Student: The target is a bacterial nucleotidyl transferase domain-containing protein.

Target sequence: MMAVLLAGGLGTRLRPYTMTIPKPLLPLGDKATMEIVLGQLAAQRFTDVVITLGHMPDLVKAMLGDGARFGLRIRYVIEDQPLGTAGSLRLVDNLGLLDDTFLVMNGDLLTTIDYGGLVREQHDRREAATVVLTRRDVAIDYGVVYVDDDGNLDRYDEKPVLHHHVSTGVYALDRAVVQHVPAGRFDMPDLVRALVAAGDGVHCHITQEYWQDIGRFDDYQRASADFVADPGRFLPDATPSAS

Starting minibinder: SKKEELIRKLEEVAKDKNNSILAKYIIIFVNINKGIDFAEWALNAYLNSEDKDKALLEAIEQLIKDVGDDKDLQAFVEFLYEWFKFEAEKRRKQ

Structure prediction before any mutation:
């Protein structure tokens, strides 16, 4: 199985840190974020990984190497200009590096998602794509009032909780979907919308697994604390062997 | 070689989980032939200092001065300084 890890773009600034670095290099305890992802992919029988890079590509290459220490073959694709998350896939496909069915994910996630299972499910469904979703609840700390056309109170919701499914940045794709990616900047949400508009099958996989992006400092701190507290949850080989 | 011996010594420092990620990042600079003198200085400061966190912070500050005109390396070293300072302060408050 093969995966594409999306680590392109301008990098990330996390308050209170003042500098921008590639999110894949952010430390979660004693490992960089991308080291954890690569360890998970290797444990799930992935053999080939393509990493798309934009910001600080030499540092990412120096950290990760050729992938041998993970039991993987890593190939790097460097973006000369921002192509977006799906635009990067077209660059990878032009190099002949995609399998018929493959994983795509953002390079800045800490998850317990079964990536190998997603690729197998996508292959077996023979649809264009699987989009991985998680539940997000939004609490509103006020009364929410709906007003009718005559200005009368229609409904009063006191401190409601809104329920949504949000995209995790994890996908399993058929290679043929890349034909929908135009030249220039194109993001994964744009690709998903193009597939739906074309009438191509897009399956939604709703996960209950751990999922945390590291785009905000509070989320980064939580991810770091969770990894440090139980590294074996994310990397079974990271825990000491019980006798 | 000097480079290989330094990497082995830094790998030994990385066994301490408080220093593991910092030692890994210093190994990156050694592997790209940047900051070998800094890595030797940082290792010596670590081994001989009573306040390990202070010694490593001072070493990283010196590296900021020594990476020259490589803006990406400079930004990354400045991030390492901020990150390690934050982590060291967090450990002192526990």
């Amino acid at each position: 199985m093969m995966a594409v890890l999306l680590a392109g773009g301008l990098g990330t600034r996390l308050r209170p840190y003042t500098m921008t670095i590639p999110k894949p290099l952010l430390p979660l305890g004693d490992k960089a974020t991308m080291e954890i992802v690569l360890g998970q992919l290797a444990a799930q029988r992935f053999t080939d990984v393509v990493i798309t890079l934009g910001h600080m590509p030499d540092l990412v290459k120096a950290m990760l190497g050729d992938g041998a220490r993970f039991g993987l073959r890593i190939r790097y694709v460097i973006e000369d200009q921002p192509l977006g998350t799906a635009g990067s896939l077209r660059l990878v496909d032009n190099l002949g590096l995609l399998d018929d069915t493959f994983l795509v994910m953002n390079g800045d996630l800490l998850t317990t998602i079964d990536y190998g299972g997603l690729v197998r499910e996508q292959h077996d469904r023979r649809e264009a794509a699987t989009v991985v979703l998680t539940r997000r609840d939004v609490a509103i700390d006020y009364g929410v009032v709906y007003v009718d056309d005559d200005g009368n109170l229609d409904r009063y919701d006191e401190k409601p909780v809104l329920h949504h499914h949000v995209s995790t940045g994890v996908y399993a794709l058929d290679r043929a979907v890349v034909q929908h990616v135009p030249a220039g900047r194109f993001d994964m949400p744009d690709l998903v919308r193009a597939l739906v508009a074309a009438g191509d099958g897009v399956h939604c996989h709703i996960t209950q697994e751990y999922w945390q992006d590291i785009g905000r400092f509070d989320d980064y701190q939580r991810a770091s604390a969770d990894f440090v507290a139980d590294p074996g949850r994310f990397l079974p080989d990271a825990t000491p062997s019980a006798s | 070689s000097k480079k290989e011996e330094l990497i082995r010594k830094l790998e030994e420092v990385a066994k301490d989980k408080n220093n593991s990620i910092l030692a890994k990042y210093i190994i990156i600079f050694v592997n790209i032939n940047k900051g070998i003198d800094f890595a030797e200085w940082a290792l010596n400061a670590y081994l001989n200092s009573e306040d390990k966190d202070k010694a490593l912070l001072e070493a990283i500050e010196q590296l900021i001065k020594d990476v020259g005109d490589d803006k990406d390396l400079q930004a990354f070293v400045e991030f390492l300084y901020e990150w390690f300072k934050f982590e060291a302060e967090k450990r002192r408050k526990q």

Tutor: All structures and outcomes here are computed predictions, untested by experiment.

Student: The binder's Phe79 rests against target Tyr17, Ile21, Leu26 and Pro27. Is F79V likely to reinforce the interaction?

Tutor: No, it is predicted to undermine it badly, so the starting design remains our reference, the best so far. The mutant has no reliable placement on the target. Valine is probably too short to fill the ring's hydrophobic site.

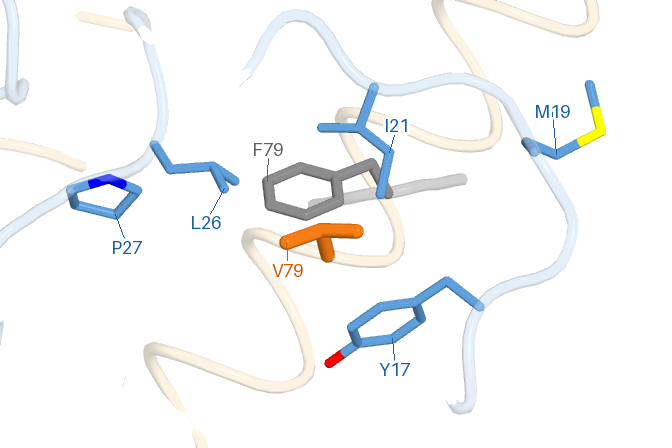
F79V near target Tyr17, Ile21, Leu26 and Pro27, with the old side chain gray, the new one orange and target residues blue. In every panel, a dashed line is a polar contact in that particular model; the text goes by what most predictions agree on, which may be fewer bonds.

Student: Binder Trp83 touches target Tyr17 and Pro27 and hydrogen-bonds to Tyr220. Does W83F leave affinity intact?

Tutor: Yes, predicted affinity is about the same, and the reference stays. Phenylalanine keeps both packing contacts without the hydrogen bond, suggesting that the bond adds little.

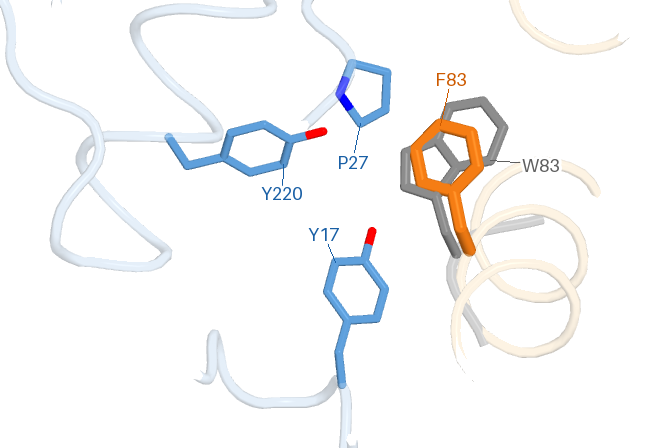
W83F beside target Tyr17, Pro27 and Tyr220.

Student: A75I+F79I changes binder Phe79 along with Ala75, which grazes target Met19 and Met56. Is it better or worse than the reference?

Tutor: Far worse in predicted binding, with no dependable bound structure. The mutations aren't separated, but the resemblance to F79V points to the missing ring.

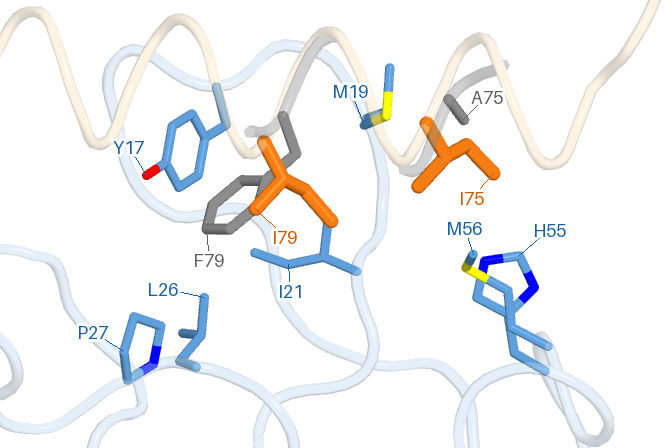
A75I+F79I among target Tyr17, Met19, Ile21, Pro27 and Met56.

Student: Binder Tyr25 hydrogen-bonds to the backbone of target Leu25 and lies against Pro27 and Met63. Would Y25L+W83F compromise the binder's hold?

Tutor: Yes, the predicted hold is much weaker, and the binding position becomes uncertain. Since W83F alone is tolerated, the likely cause is losing tyrosine, whose ring and hydroxyl leucine cannot replace.

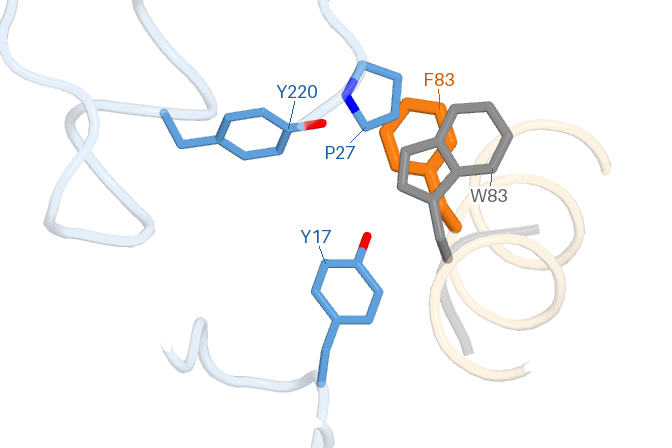
The W83F mutation of Y25L+W83F, with target Tyr17, Pro27 and Tyr220.

Student: I21L+Y25V replaces that tyrosine and binder Ile21, which contacts target Pro27, Asp30 and Lys31. Is binding up, down or flat?

Tutor: Down, by prediction, so we keep the starting design. There is no trustworthy structure to inspect. Removing the tyrosine is again a plausible cause, though this pair cannot assign blame.

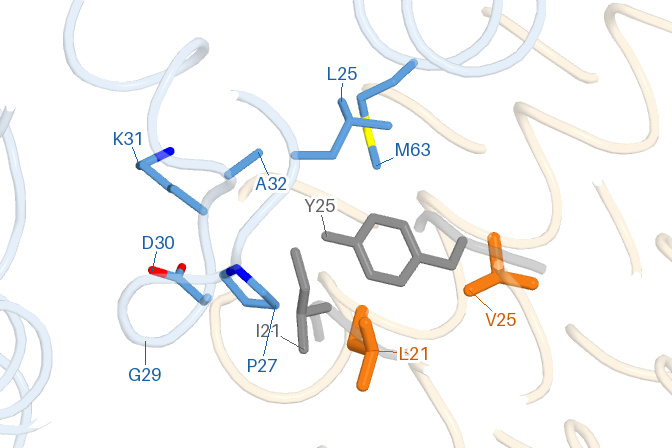
I21L+Y25V near target Leu25, Pro27, Asp30, Lys31 and Met63.

Student: Binder Asn31 has no consistent contact with the target. Is N31K likely to reinforce the interaction?

Tutor: Yes, the modelled interaction is stronger, and this mutant becomes the reference. Lysine lies against target Ala62 and hydrogen-bonds to its backbone, so its longer reach probably helps. The gain comes even though binder Glu82 loses its hydrogen bonds to target Thr18.

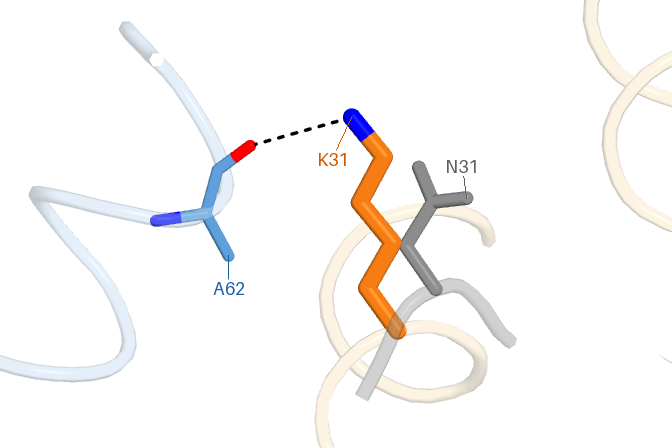
N31K beside target Ala62.

Student: Binder Ile28 now touches target Leu59, Ala62 and Met63. Does I28A leave affinity intact?

Tutor: Predicted affinity actually increases, and I28A joins the reference. Alanine still meets target Ala62 and Met63 but no longer reaches Leu59. A small side chain may let the binder's second helix settle more comfortably against this target helix.

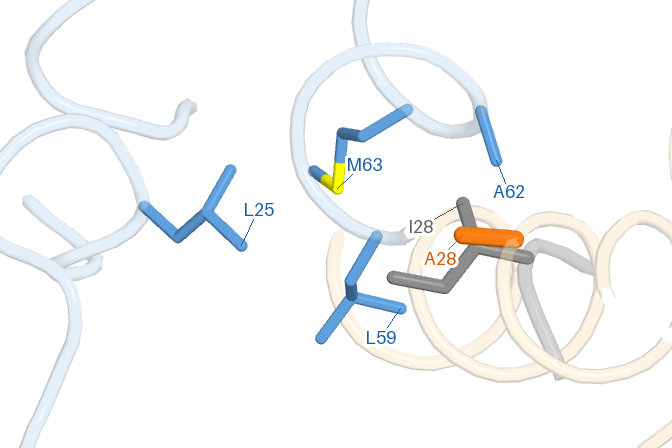
I28A facing target Leu59, Ala62 and Met63.

Student: Binder Glu82 now only brushes target Tyr17. If I'm considering ordering E82M, should I expect better or worse binding?

Tutor: Neither; expect about the same, so the reference keeps glutamate. Methionine packs against target Tyr17, but binder Phe76 loses contact with target Met56. Small gains and losses may cancel.

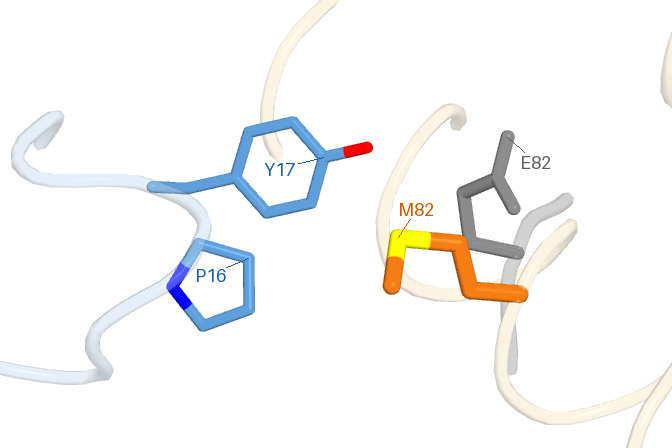
E82M near target Pro16 and Tyr17.

Student: Binder Ile21 sits against target Asp30, Lys31 and Ala32. Would I21N compromise the hold?

Tutor: Yes, it is predicted to loosen it. Asparagine hydrogen-bonds to the backbone of target Gly29, Lys31 and Ala32, which sounds attractive. But polar groups must shed water to pair up, and these bonds may not repay that cost and the loss of a hydrophobic side chain.

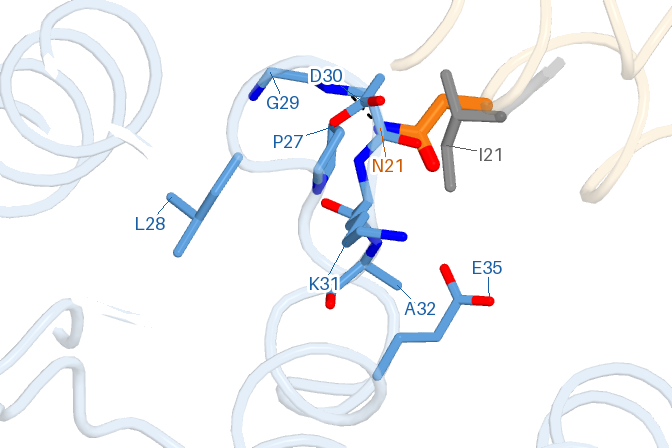
I21N along target Gly29, Asp30, Lys31 and Ala32.

Student: Binder Ala28 meets target Ala62 and Met63. Up, down or flat after A28V?

Tutor: Predicted binding goes down, so alanine stays. Valine reaches target Leu59, as isoleucine does, and both fare worse than alanine. The extra contact may reflect crowding, and both branched residues also favor helices less.

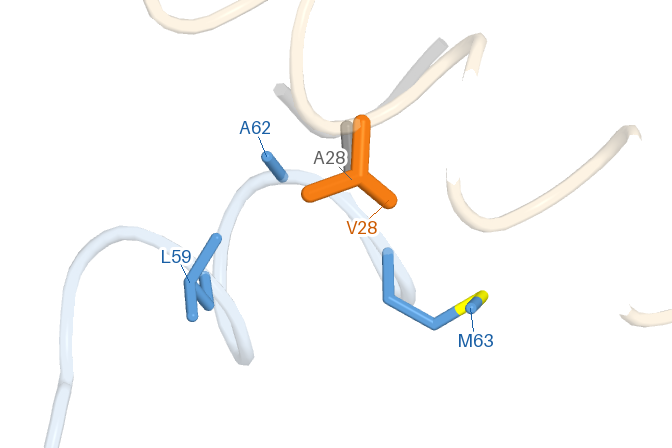
A28V facing target Leu59, Ala62 and Met63.

Student: Binder Phe29 touches target Leu59, while binder Phe86 has no steady partner in the reference. Is F29L+F86E likely to reinforce the interaction?

Tutor: Yes, that is the prediction, and both mutations carry forward. Leucine keeps the contact with target Leu59, while glutamate only skims Tyr17. These contacts don't explain the gain, and neither mutation can be credited alone.

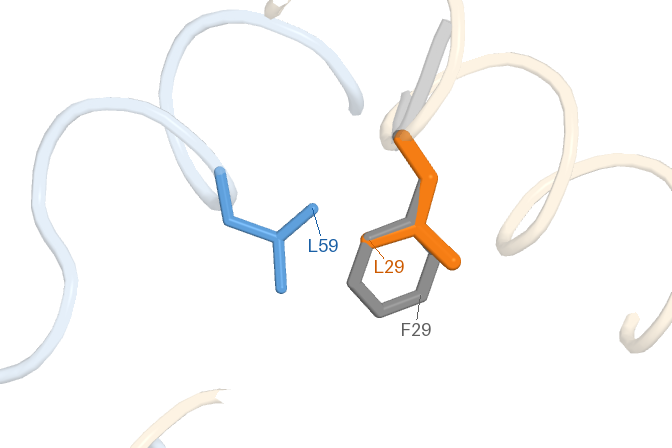
The F29L mutation of F29L+F86E, beside target Leu59.

Student: Binder Ile21 still contacts target Asp30, Lys31 and Ala32, and binder Glu78 leans on target Met19. Does I21L+E78R leave affinity intact?

Tutor: Computed affinity actually rises, making this the reference. Leucine keeps those loop contacts and adds target Pro27, while arginine stays against Met19. Leucine's shape may suit the loop better, but the charge reversal could also contribute.

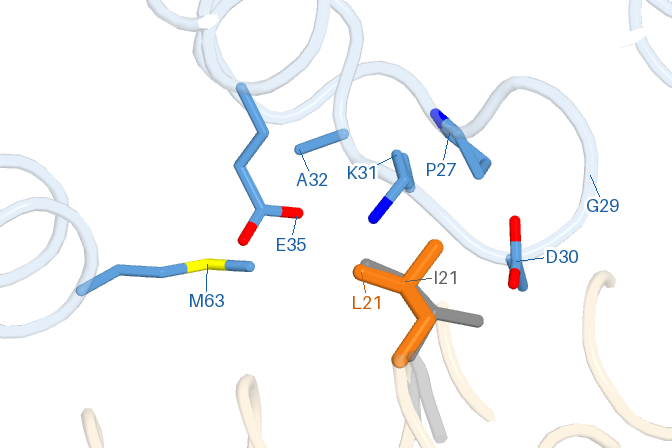
The I21L mutation of I21L+E78R, with target Pro27, Asp30, Lys31 and Ala32.

Student: Binder Lys31 touches target Ala62, and binder Phe76 nestles among target Leu25, Met56 and Leu59. Does K31T+F76R bind better or worse than the reference?

Tutor: Far worse, according to the prediction, with no convincing bound arrangement. Arginine would put a charge into a hydrophobic patch, which is probably costly, and threonine lacks lysine's reach. Their separate effects are unknown.

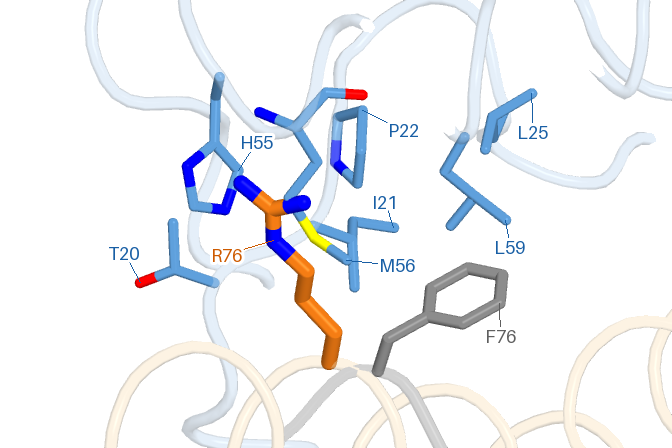
F76R from K31T+F76R, laid onto the reference's pose near target Leu25, Met56 and Leu59.

Student: Binder Ala28 faces target Ala62 and Met63, and binder Ile32 contacts target Asp58 and Leu59. Would A28F+I32K compromise the hold?

Tutor: Yes, a severe loss is predicted, and the mutant cannot be placed with confidence. A bulky ring at binder position 28 plausibly crowds the interface, in keeping with valine and isoleucine there, although the lysine may hurt too.

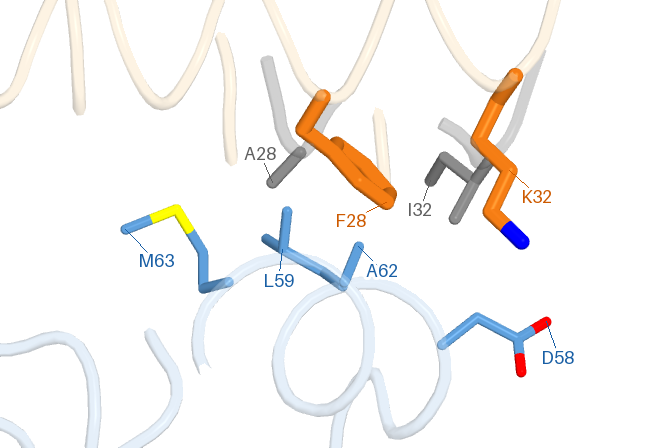
A28F+I32K beside target Asp58, Leu59, Ala62 and Met63.

Student: Binder Ala75 now touches target Met19, while binder Val77 makes no lasting target contact. Up, down or flat after A75I+V77A?

Tutor: Up in predicted binding, and both enter the reference. Isoleucine reaches target Met56, while the new alanine has no regular partner. Hydrophobic packing might help, but so might alanine's preference for helices. The result also supports blaming the lost ring in A75I+F79I.

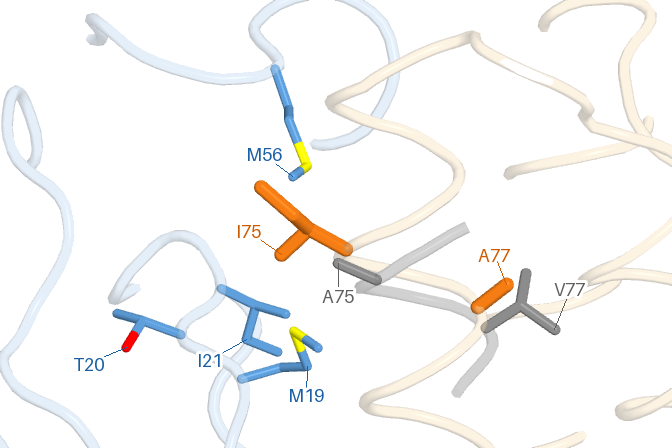
A75I+V77A near target Met19, Thr20, Ile21 and Met56.

Student: Binder Leu21 covers target Pro27, Asp30, Lys31 and Ala32. Is L21P likely to reinforce the interaction?

Tutor: No, the modelled interaction is greatly undermined. Of those target residues, proline retains only Asp30. It has little reach and lacks the backbone hydrogen used in helical bonding, so it may also distort the binder's second helix.

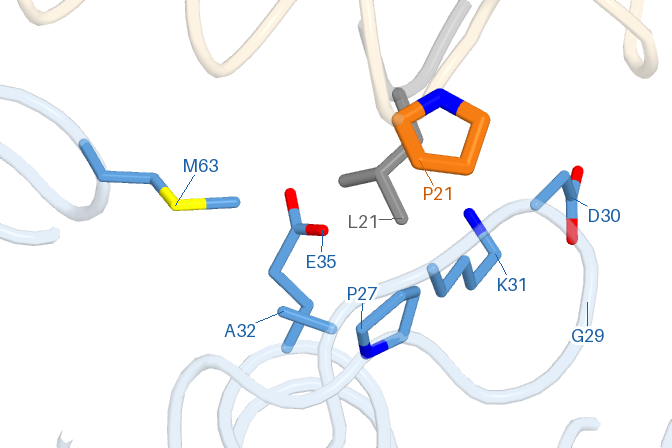
L21P beside target Pro27, Asp30, Lys31 and Ala32.

Student: Binder Ile75 rests on target Met56. Does I75E leave affinity intact?

Tutor: Yes, predicted affinity is about level, and the reference stays. Glutamate instead touches target Met19 and hydrogen-bonds to the backbone of Thr20. This position apparently accepts either polar or hydrophobic contacts.

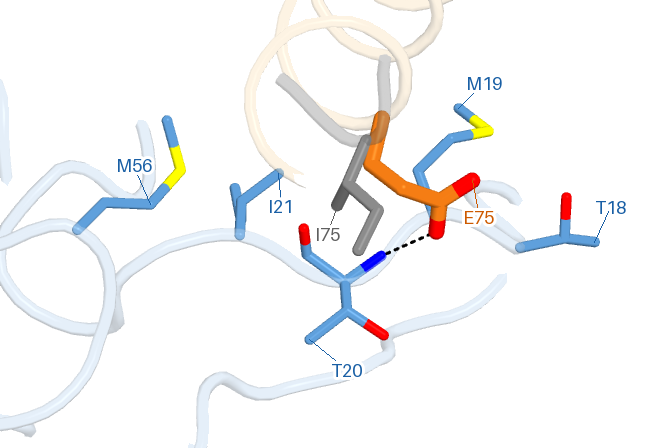
I75E near target Met19, Thr20 and Met56.

Student: Which design comes out best overall?

Tutor: The one carrying I21L+I28A+F29L+N31K+A75I+V77A+E78R+F86E. It is predicted to bind far better than the start, with a confidently modelled interface.

Its sequence: SKKEELIRKLEEVAKDKNNSLLAKYIIALVKINKGIDFAEWALNAYLNSEDKDKALLEAIEQLIKDVGDDKDLQIFARFLYEWFKEEAEKRRKQ

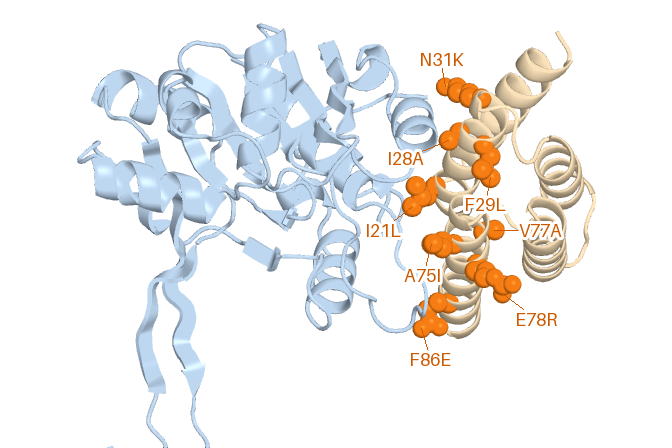
The final complex, with the target pale blue, the binder pale orange and side chains that differ from the start as orange spheres.

Student: So what does this target want from a binder?

Tutor: The predictions favor two helices with closely fitted, largely hydrophobic faces. On the binder's fifth helix, they favor aromatic Phe79 against target Tyr17, Met19, Ile21 and Pro27, and probably hydrophobic Phe76 against target Leu59. Binder position 83 accepts tryptophan or phenylalanine, while 75 and 82 tolerate charged or hydrophobic residues.

On the second helix, they favor a hydrophobic residue such as leucine at 21, small alanine at 28 opposite target Ala62 and Met63, and long lysine at 31. Binder Tyr25, bonded to the backbone of target Leu25, looks worth keeping, though that evidence comes from paired mutations. Binder Lys24 forms a salt bridge with target Glu35, but no mutant tests its value.

In the binder, the predictions argue against smaller aliphatic residues at 79 or 25, bulk at 28, asparagine or proline at 21, and probably a charge at 76. They favor side chains that fit their sites, and an added contact or hydrogen bond is no guarantee of that.